# A minibinder for a Brevundimonas PDZ protein

Our target is a PDZ domain-containing protein from Brevundimonas.

Target sequence: MADERIWFAPLPSVSEPFPRDRLGLAMMPGDRRLEVVHVAANSPALAAGFVVGDQIVKVGGEAVTDETKSRLQRTGRGTVGTVVKLETASGAVRSVELADYF

Starting binder: SPLEELKEFAREKFEEIDRRIGKLDTREALSELADEKQDEAFEFAGKFPNPSESFKRVYVELKPSIDKLVRLVDLSAEEKREGARELRDKVLSQ

Computed backbone of the complex, before any changes:
């Protein structure tokens, strides 16, 4: 009997502090952009209005480039309460407070 | 194909996870393993500038599956490896 759901059923407190992501965006590399390919349920990113397909061009005022994109895609791994600023190609700027959500 | 390369990449990473996970007994250690594999997946995806929707679907599943490794922390070494294999299979079935 494959009972895999027991391993991965929601647990009351498992999302506390040790997946290190506190933003809720899965991002793929693009040409001088980070493409949002997933927005996690109950995440600060969802609450801030991010949707799949958003193209992030600046993080904390710093441009996404071939040299910065690997570091900048990790922006969600800050401590609870850190505010991260994300700018999309459309010109929208969203400031998102990192929080545990997982 | 890029999709087949991504699936093979995922198999290789879960083989690495299988070798390491049984000795990782803290959430911090498992989170560090998860972060490492997420970063490797990001770098790998950068090799393919125009990914298909099916490529993205597999890539998207990598993040939650790798993050779920932390949920295995209190299991025996063999149960951790079994859980990681179930996560691998979920990724490869996308």
């Amino acid at each position: 009997m494959a009972d895999e759901r027991i391993w991965f059923a929601p647990l009351p407190s498992v999302s506390e502090p040790f997946p290190r992501d506190r933003l809720g965006l899965a991002m793929m590399p693009g040409d001088r952009r980070l493409e949002v390919v997933h927005v996690a349920a109950n995440s600060p990113a969802l609450a801030a209005g991010f949707v799949v397909g958003d193209q992030i061009v600046k993080v904390g005022g710093e441009a996404v480039t071939d040299e910065t994109k690997s570091r900048l895609q990790r922006t969600g791994r800050g401590t609870v309460g850190t505010v991260v600023k994300l700018e999309t190609a459309s010109g929208a700027v969203r400031s998102v407070e990192l929080a545990d959500y997982f | 194909s890029p999709l087949e390369e991504l699936k093979e990449f995922a198999r290789e990473k879960f083989e690495e996870i299988d070798r390491r996970i049984g000795k990782l007994d803290t959430r911090e250690a498992l989170s560090e393993l998860a972060d490492e594999k997420q970063d490797e997946a990001f770098e790998f995806a950068g090799k393919f500038p125009n990914p298909s929707e099916s490529f993205k679907r597999v890539y998207v599943e990598l993040k939650p599956s790798i993050d779920k490794l932390v949920r295995l922390v209190d299991l025996s070494a063999e149960e951790k490896r079994e859980g990681a294999r179930e996560l691998r299979d979920k990724v490869l079935s996308q």

Every structure and outcome we discuss is a computed prediction, and none comes from an experiment.

## Around the target's Trp7 and Phe8

We begin with the starting binder as our baseline and change Leu72 to Ala. This leucine, on helix 3, only grazes the target's Trp7. The mutant is predicted to bind about as well, so the baseline stands. Alanine makes no lasting contact, and there was probably little to lose.

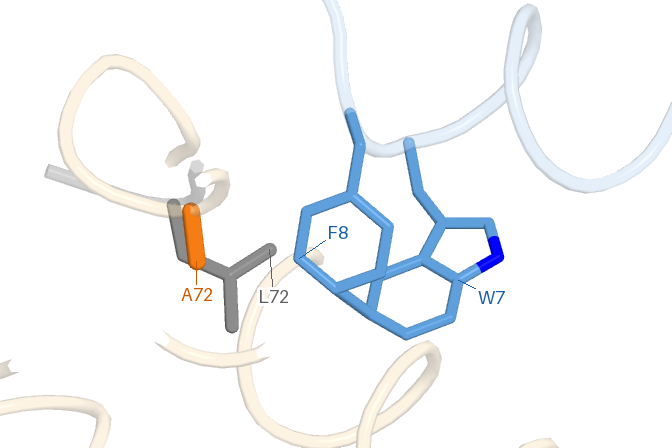
Leu72 to Ala near the target's Trp7 and Phe8, with the old side chain in gray, the new one in orange and target residues in blue. The close-ups each come from a single predicted structure, whose polar contacts are dashed; only those that persist from model to model count as bonds in the text.

Next is Gly83 to Leu, on helix 4, where the glycine just brushes the target's Phe8. Predicted binding holds level, and we keep glycine. Leucine reaches the target's Arg5, but the binder's Asp67 leaves the target's Phe102, perhaps an even trade.

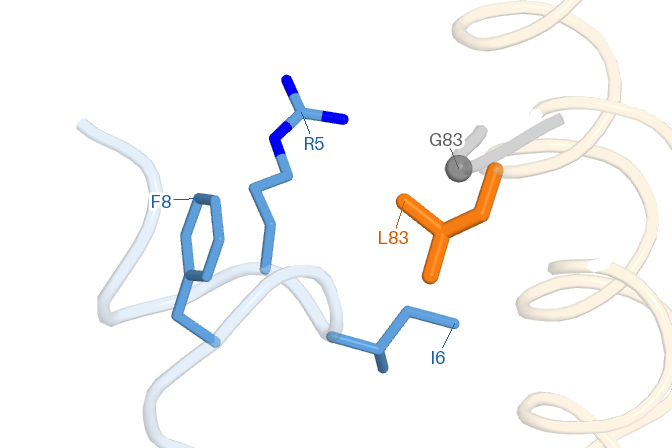
Gly83 to Leu, with the target's Arg5, Ile6 and Phe8.

## Helix 2 at the target's Pro29

Now consider Phe42 to Trp. The phenylalanine nestles among the target's Met27, Met28, Pro29, Leu34, Lys69, Ser70 and Gln73. This change is predicted to destabilize the complex severely, and we drop it. Tryptophan touches the same residues, but the binder's Asp39 and Glu43 lose their hydrogen bonds to the target's Gln73 and Ser70, and its Asp35 no longer lies against the target's Arg77. The larger ring may wedge the helix outward.

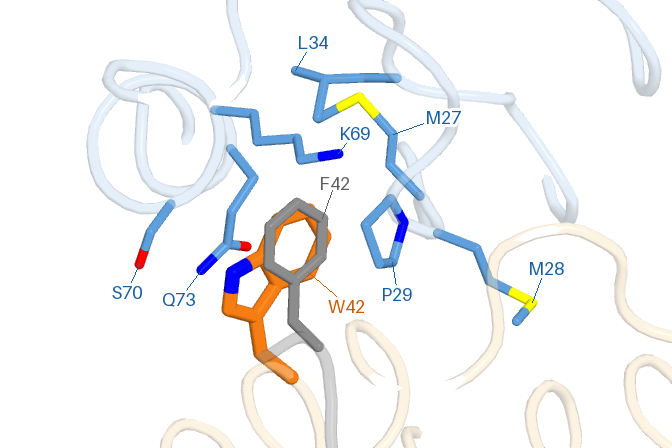
Phe42 to Trp amid the target's Met27, Met28, Pro29, Leu34, Lys69, Ser70 and Gln73.

One turn along, we change Ala45 to His. The alanine's methyl group rests on the target's Pro29. We expect a much weaker binder, so alanine stays. The mutant cannot be placed on the target with confidence, which leaves no contacts to read, though a ring may simply be too bulky here.

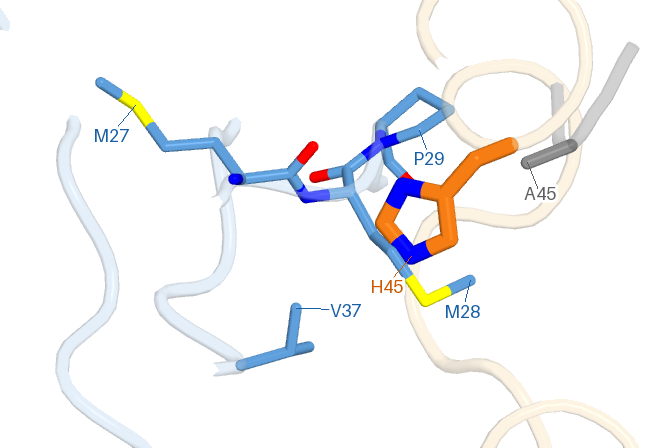
Ala45 to His, overlaid on the baseline's pose, with the target's Met27, Met28, Pro29 and Val37.

## The Trp7 and Phe8 edge and the Phe42 pocket

On helix 4, the binder leans on the target's Phe8 through the site of our next change, Leu87 to Ile. Predicted binding is essentially unchanged, and so is our baseline. Isoleucine fails to hold that contact, suggesting that it contributes little.

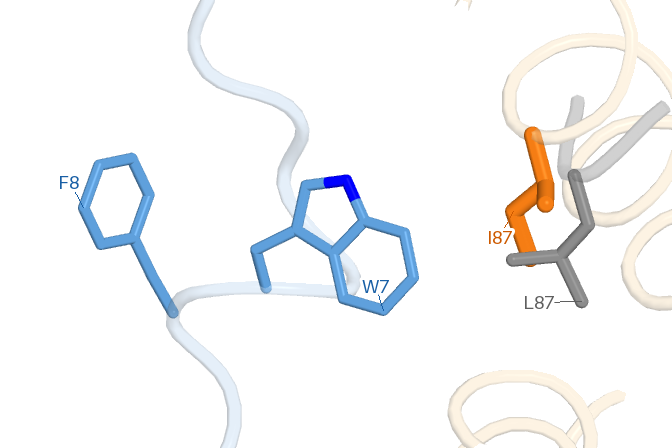
Leu87 to Ile beside the target's Trp7 and Phe8.

What about Lys68 to Gln? This helix 3 lysine also lies against the target's Phe8. The mutant is expected to be a comparable binder, and we retain lysine. Glutamine keeps the contact, while the binder's Arg71 picks up the target's Trp7. The positive charge seems dispensable.

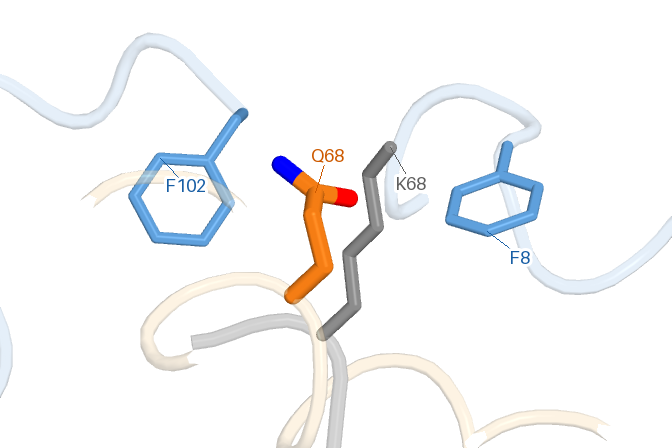
Lys68 to Gln, with the target's Phe8 and Phe102.

We return to the pocket between the target's Met27 and Gln73 for Phe42 to Leu. This mutant is predicted to bind far worse and is set aside. Leucine still meets the target's Pro29, Ser70 and Gln73, but misses Met27, Met28, Leu34 and Lys69, and the binder's Glu43 again loses its hydrogen bond. Taken with tryptophan, this suggests a pocket closely matched to a phenyl ring.

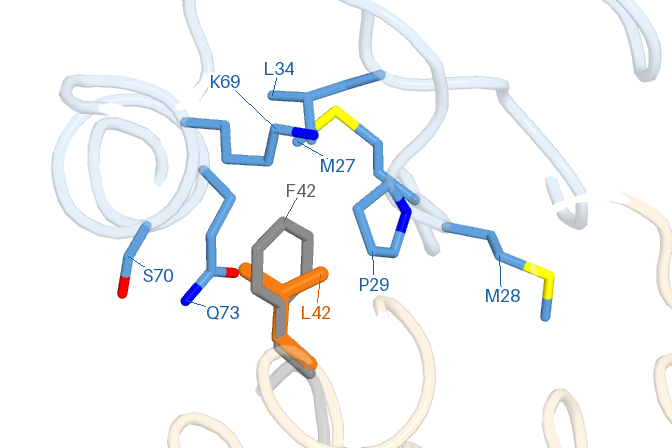
Phe42 to Leu among the target's Met27, Met28, Pro29, Leu34, Lys69, Ser70 and Gln73.

With Glu82 to Tyr, we replace a helix 4 residue that only skims the target's Trp7. There is no real shift in predicted binding, so glutamate remains. Aromatic rings can stack, but this tyrosine finds no stable partner on the target.

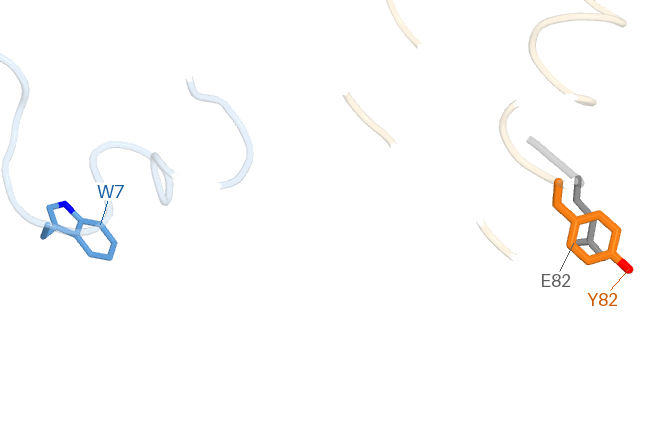
Glu82 to Tyr near the target's Trp7.

## Along helix 2

Our next change is Asp35 to Asn. The aspartate lies against the target's Arg20 and Arg77 and forms salt bridges with both. The change is predicted to boost binding, and this mutant becomes the baseline.

Asparagine gives up the salt bridges, but stays against Arg77, hydrogen bonds to it, and adds a hydrogen bond to the backbone of the target's Pro19. Unlike a charged aspartate, an amide can donate to a backbone carbonyl, and it costs less to strip of water. That may outweigh some apparent costs: the binder's Phe42 and Lys56 lose the target's Met28, its Glu43 loses the bond to Ser70, and its Asp67 approaches the target's like-charged Asp21.

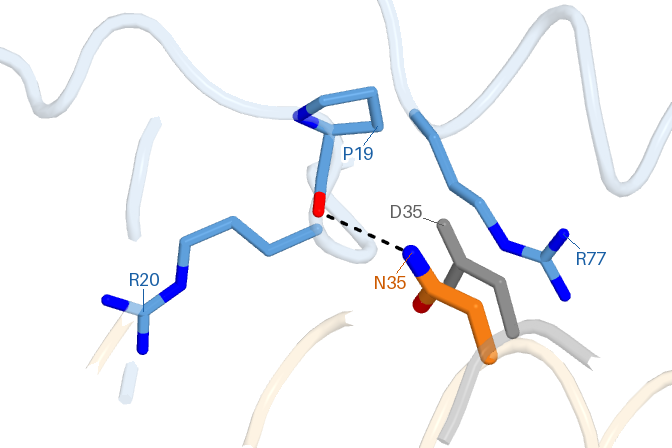
Asp35 to Asn, with the target's Pro19, Arg20 and Arg77.

With Asn35 in place, we try Ala41 to Leu, at a position with no consistent target contact. The mutant is predicted to bind much as before, and we leave it behind. Leucine makes no contact either, so its extra surface is presumably wasted. The binder's Phe42 and Lys63 slip off the target's Met27 and Leu25 without evident cost.

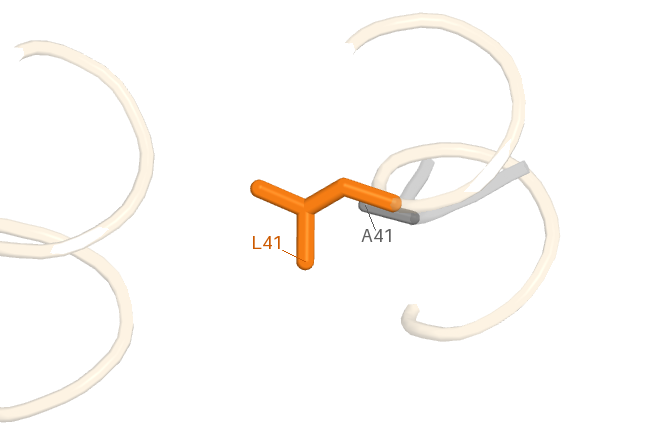
Ala41 to Leu, with no target residue near enough to draw.

## Along helix 3

Now take Pro64 to Leu. The proline has no lasting contact with the target. This change is predicted to stabilize the complex, so we carry it forward alongside Asn35.

Leucine settles against the target's His38. The binder's Arg27 also gains the target's Leu11, and its Asp39 gains close contact and a salt bridge with the target's Arg74. Meanwhile, the binder's Asn35 loses its hydrogen bond to Arg77, and its Lys63 leaves Leu25. The new nonpolar contact is a plausible reason for the gain, although removing a proline may also relax the helix.

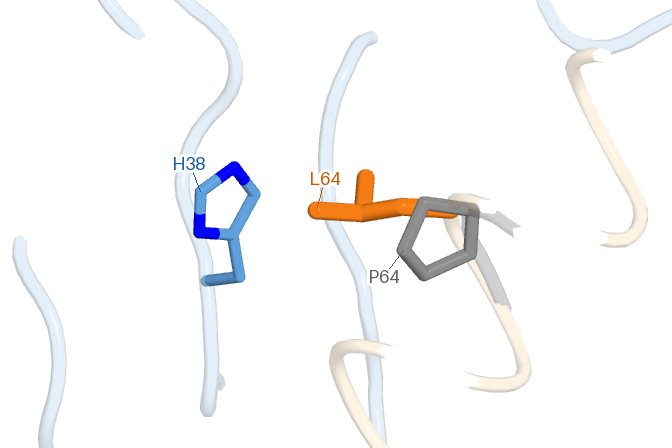
Pro64 to Leu beside the target's His38.

Asp67 to Lys reverses a charge that sits against the target's final residue, Phe102. We expect neither a stronger nor a weaker binder, and aspartate stays. Lysine keeps Phe102 and hydrogen bonds to the target's Tyr101, while the binder's Asn35 and Lys63 gain hydrogen bonds too. Losses, including the salt bridge from the binder's Asp39 to Arg74, may offset these.

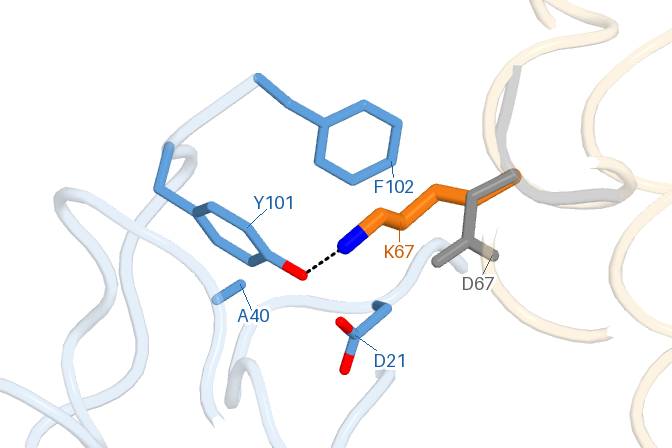
Asp67 to Lys, with the target's Asp21, Ala40, Tyr101 and Phe102.

Then comes Arg71 to Lys. The arginine lies along the target's Phe8 and Ala9, hydrogen bonding to the Phe8 backbone. Predicted binding hardly moves, and the baseline holds. Lysine switches to the target's Phe102, and the binder loses contacts with Leu11 and Val37. The contacts do not explain why this costs so little.

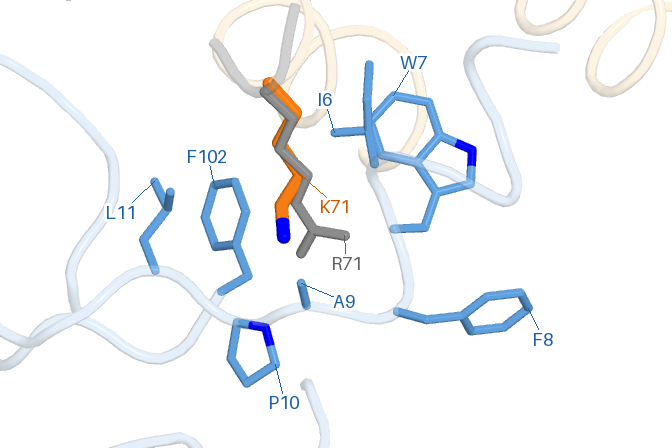
Arg71 to Lys, with the target's Ile6 through Leu11 and Phe102.

## Helix 4 and the Pro29 contact

On helix 4, we change Glu79 to Met, where the glutamate rests against the target's Trp7. The mutant is predicted to bind similarly and is not adopted. Methionine does not hold on to the ring, and contacts along the binder's helix 2 are both gained and lost, apparently in balance.

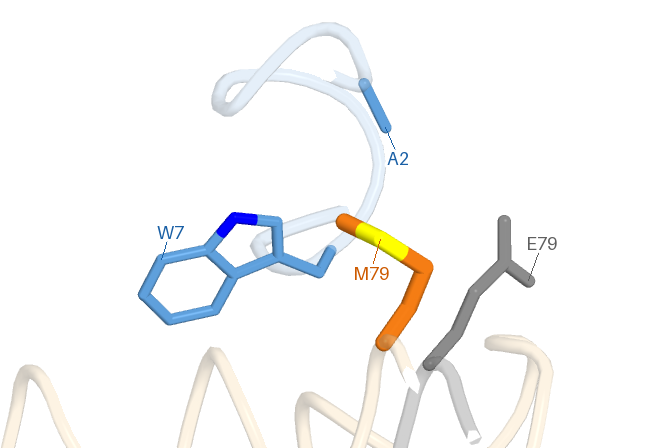
Glu79 to Met, with the target's Ala2 and Trp7.

Glu79 to Leu puts a branched side chain at that same Trp7 contact. Again we expect an equivalent binder and keep glutamate. Leucine also loses Trp7, amid similar shifts elsewhere, so this position seems to offer little to a nonpolar side chain.

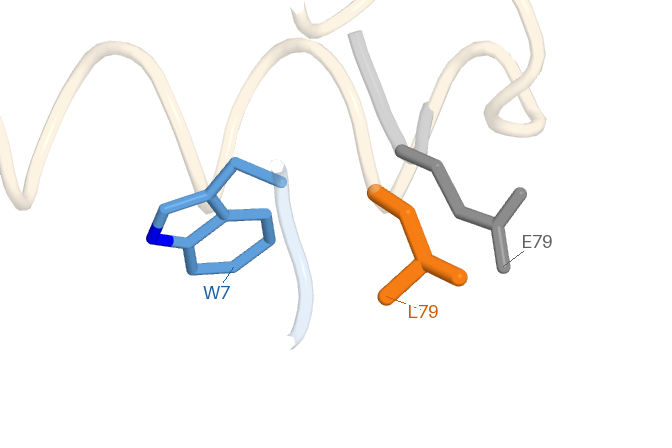
Glu79 to Leu near the target's Trp7.

Glu86 to Leu replaces the binder's salt bridge partner for the target's Arg5. The change is predicted to leave the complex about as stable, and we pass on it. Leucine makes no persistent contact, and a few contacts elsewhere lapse. Salt bridges exposed to water often add little, which may apply here.

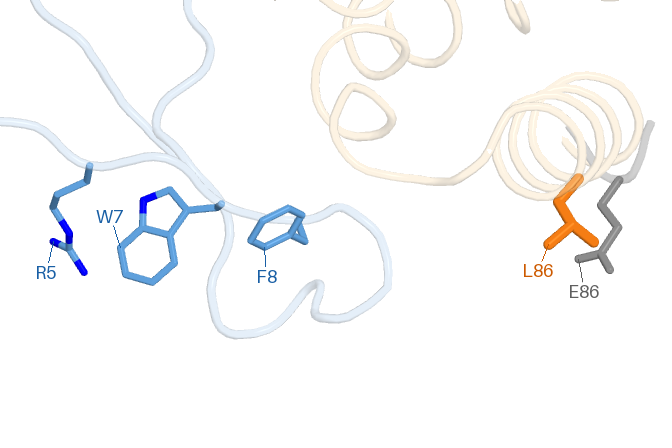
Glu86 to Leu, with the target's Arg5, Trp7 and Phe8.

Back on helix 2, Ala45 to Glu replaces the methyl group on the target's Pro29. This is predicted to diminish binding, so we keep alanine. Glutamate touches both Met28 and Pro29, but the binder's Arg27 loses the target's Leu11, and its Asp39 loses Arg74. As with histidine, a larger polar group probably fits poorly against this close, nonpolar surface.

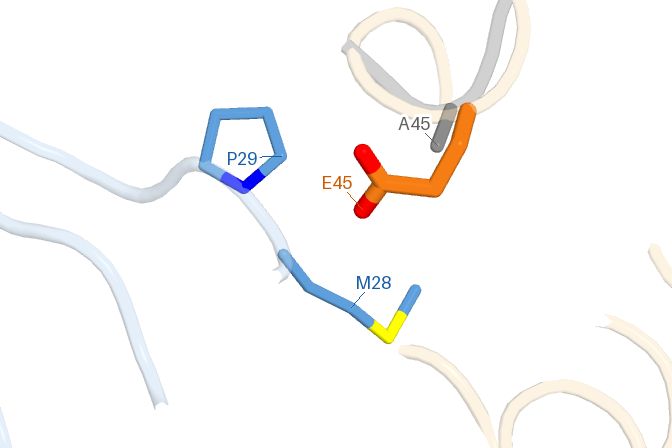
Ala45 to Glu against the target's Met28 and Pro29.

Gly83 to Ala adds a methyl group where helix 4 lightly touches the target's Trp7 and Phe8. Predicted binding stays about the same, and glycine remains. Alanine meets Trp7, but the binder's Glu82 loses it, and its Val70 leaves the target's Leu11. As with leucine here, contacts seem to be exchanged without net benefit.

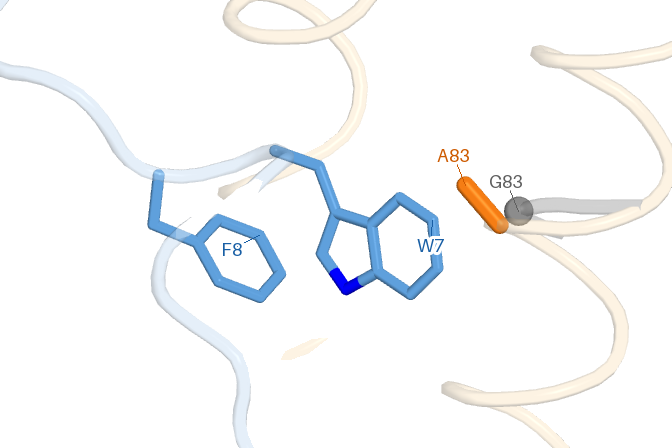
Gly83 to Ala beside the target's Trp7 and Phe8.

## The whole interface

Our best design combines Asp35 to Asn with Pro64 to Leu. It is predicted to bind far better than the starting binder, with a confidently modelled interface.

Final binder: SPLEELKEFAREKFEEIDRRIGKLDTREALSELANEKQDEAFEFAGKFPNPSESFKRVYVELKLSIDKLVRLVDLSAEEKREGARELRDKVLSQ

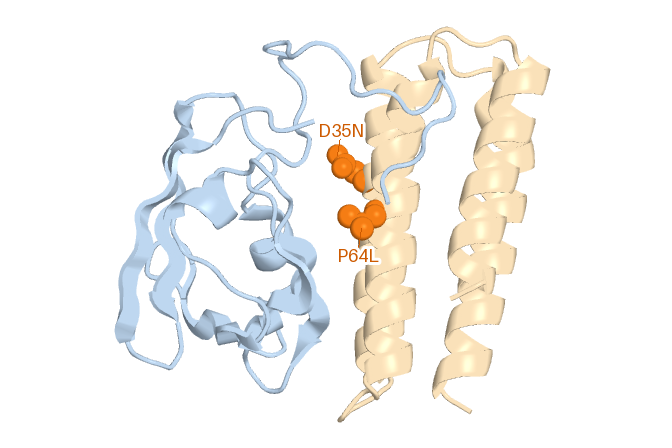
The final complex, with the target in pale blue, the binder in pale orange and the changed side chains as orange spheres.

So what does this target want? The predictions favor phenylalanine at binder position 42, filling the pocket between the target's Met27 to Pro29 stretch and its Lys69 to Gln73 helix. They favor a small alanine at 45 against Pro29, a neutral amide at 35 near the Pro19 backbone and Arg77, and a nonpolar leucine at 64 against His38.

Around these, the binder's Asp39 and Glu43 make polar contacts with the target's helix, while its Phe55, Lys56, Tyr59 and Val60 cover the target's Met28, Val37 and His38. Those binder positions were never changed, so their importance is untested.

The predictions argue against a larger or smaller side chain at 42, and against bulk or charge at 45. Near the target's Trp7 and Phe8, the changes we tried are tolerated but bring no predicted gain.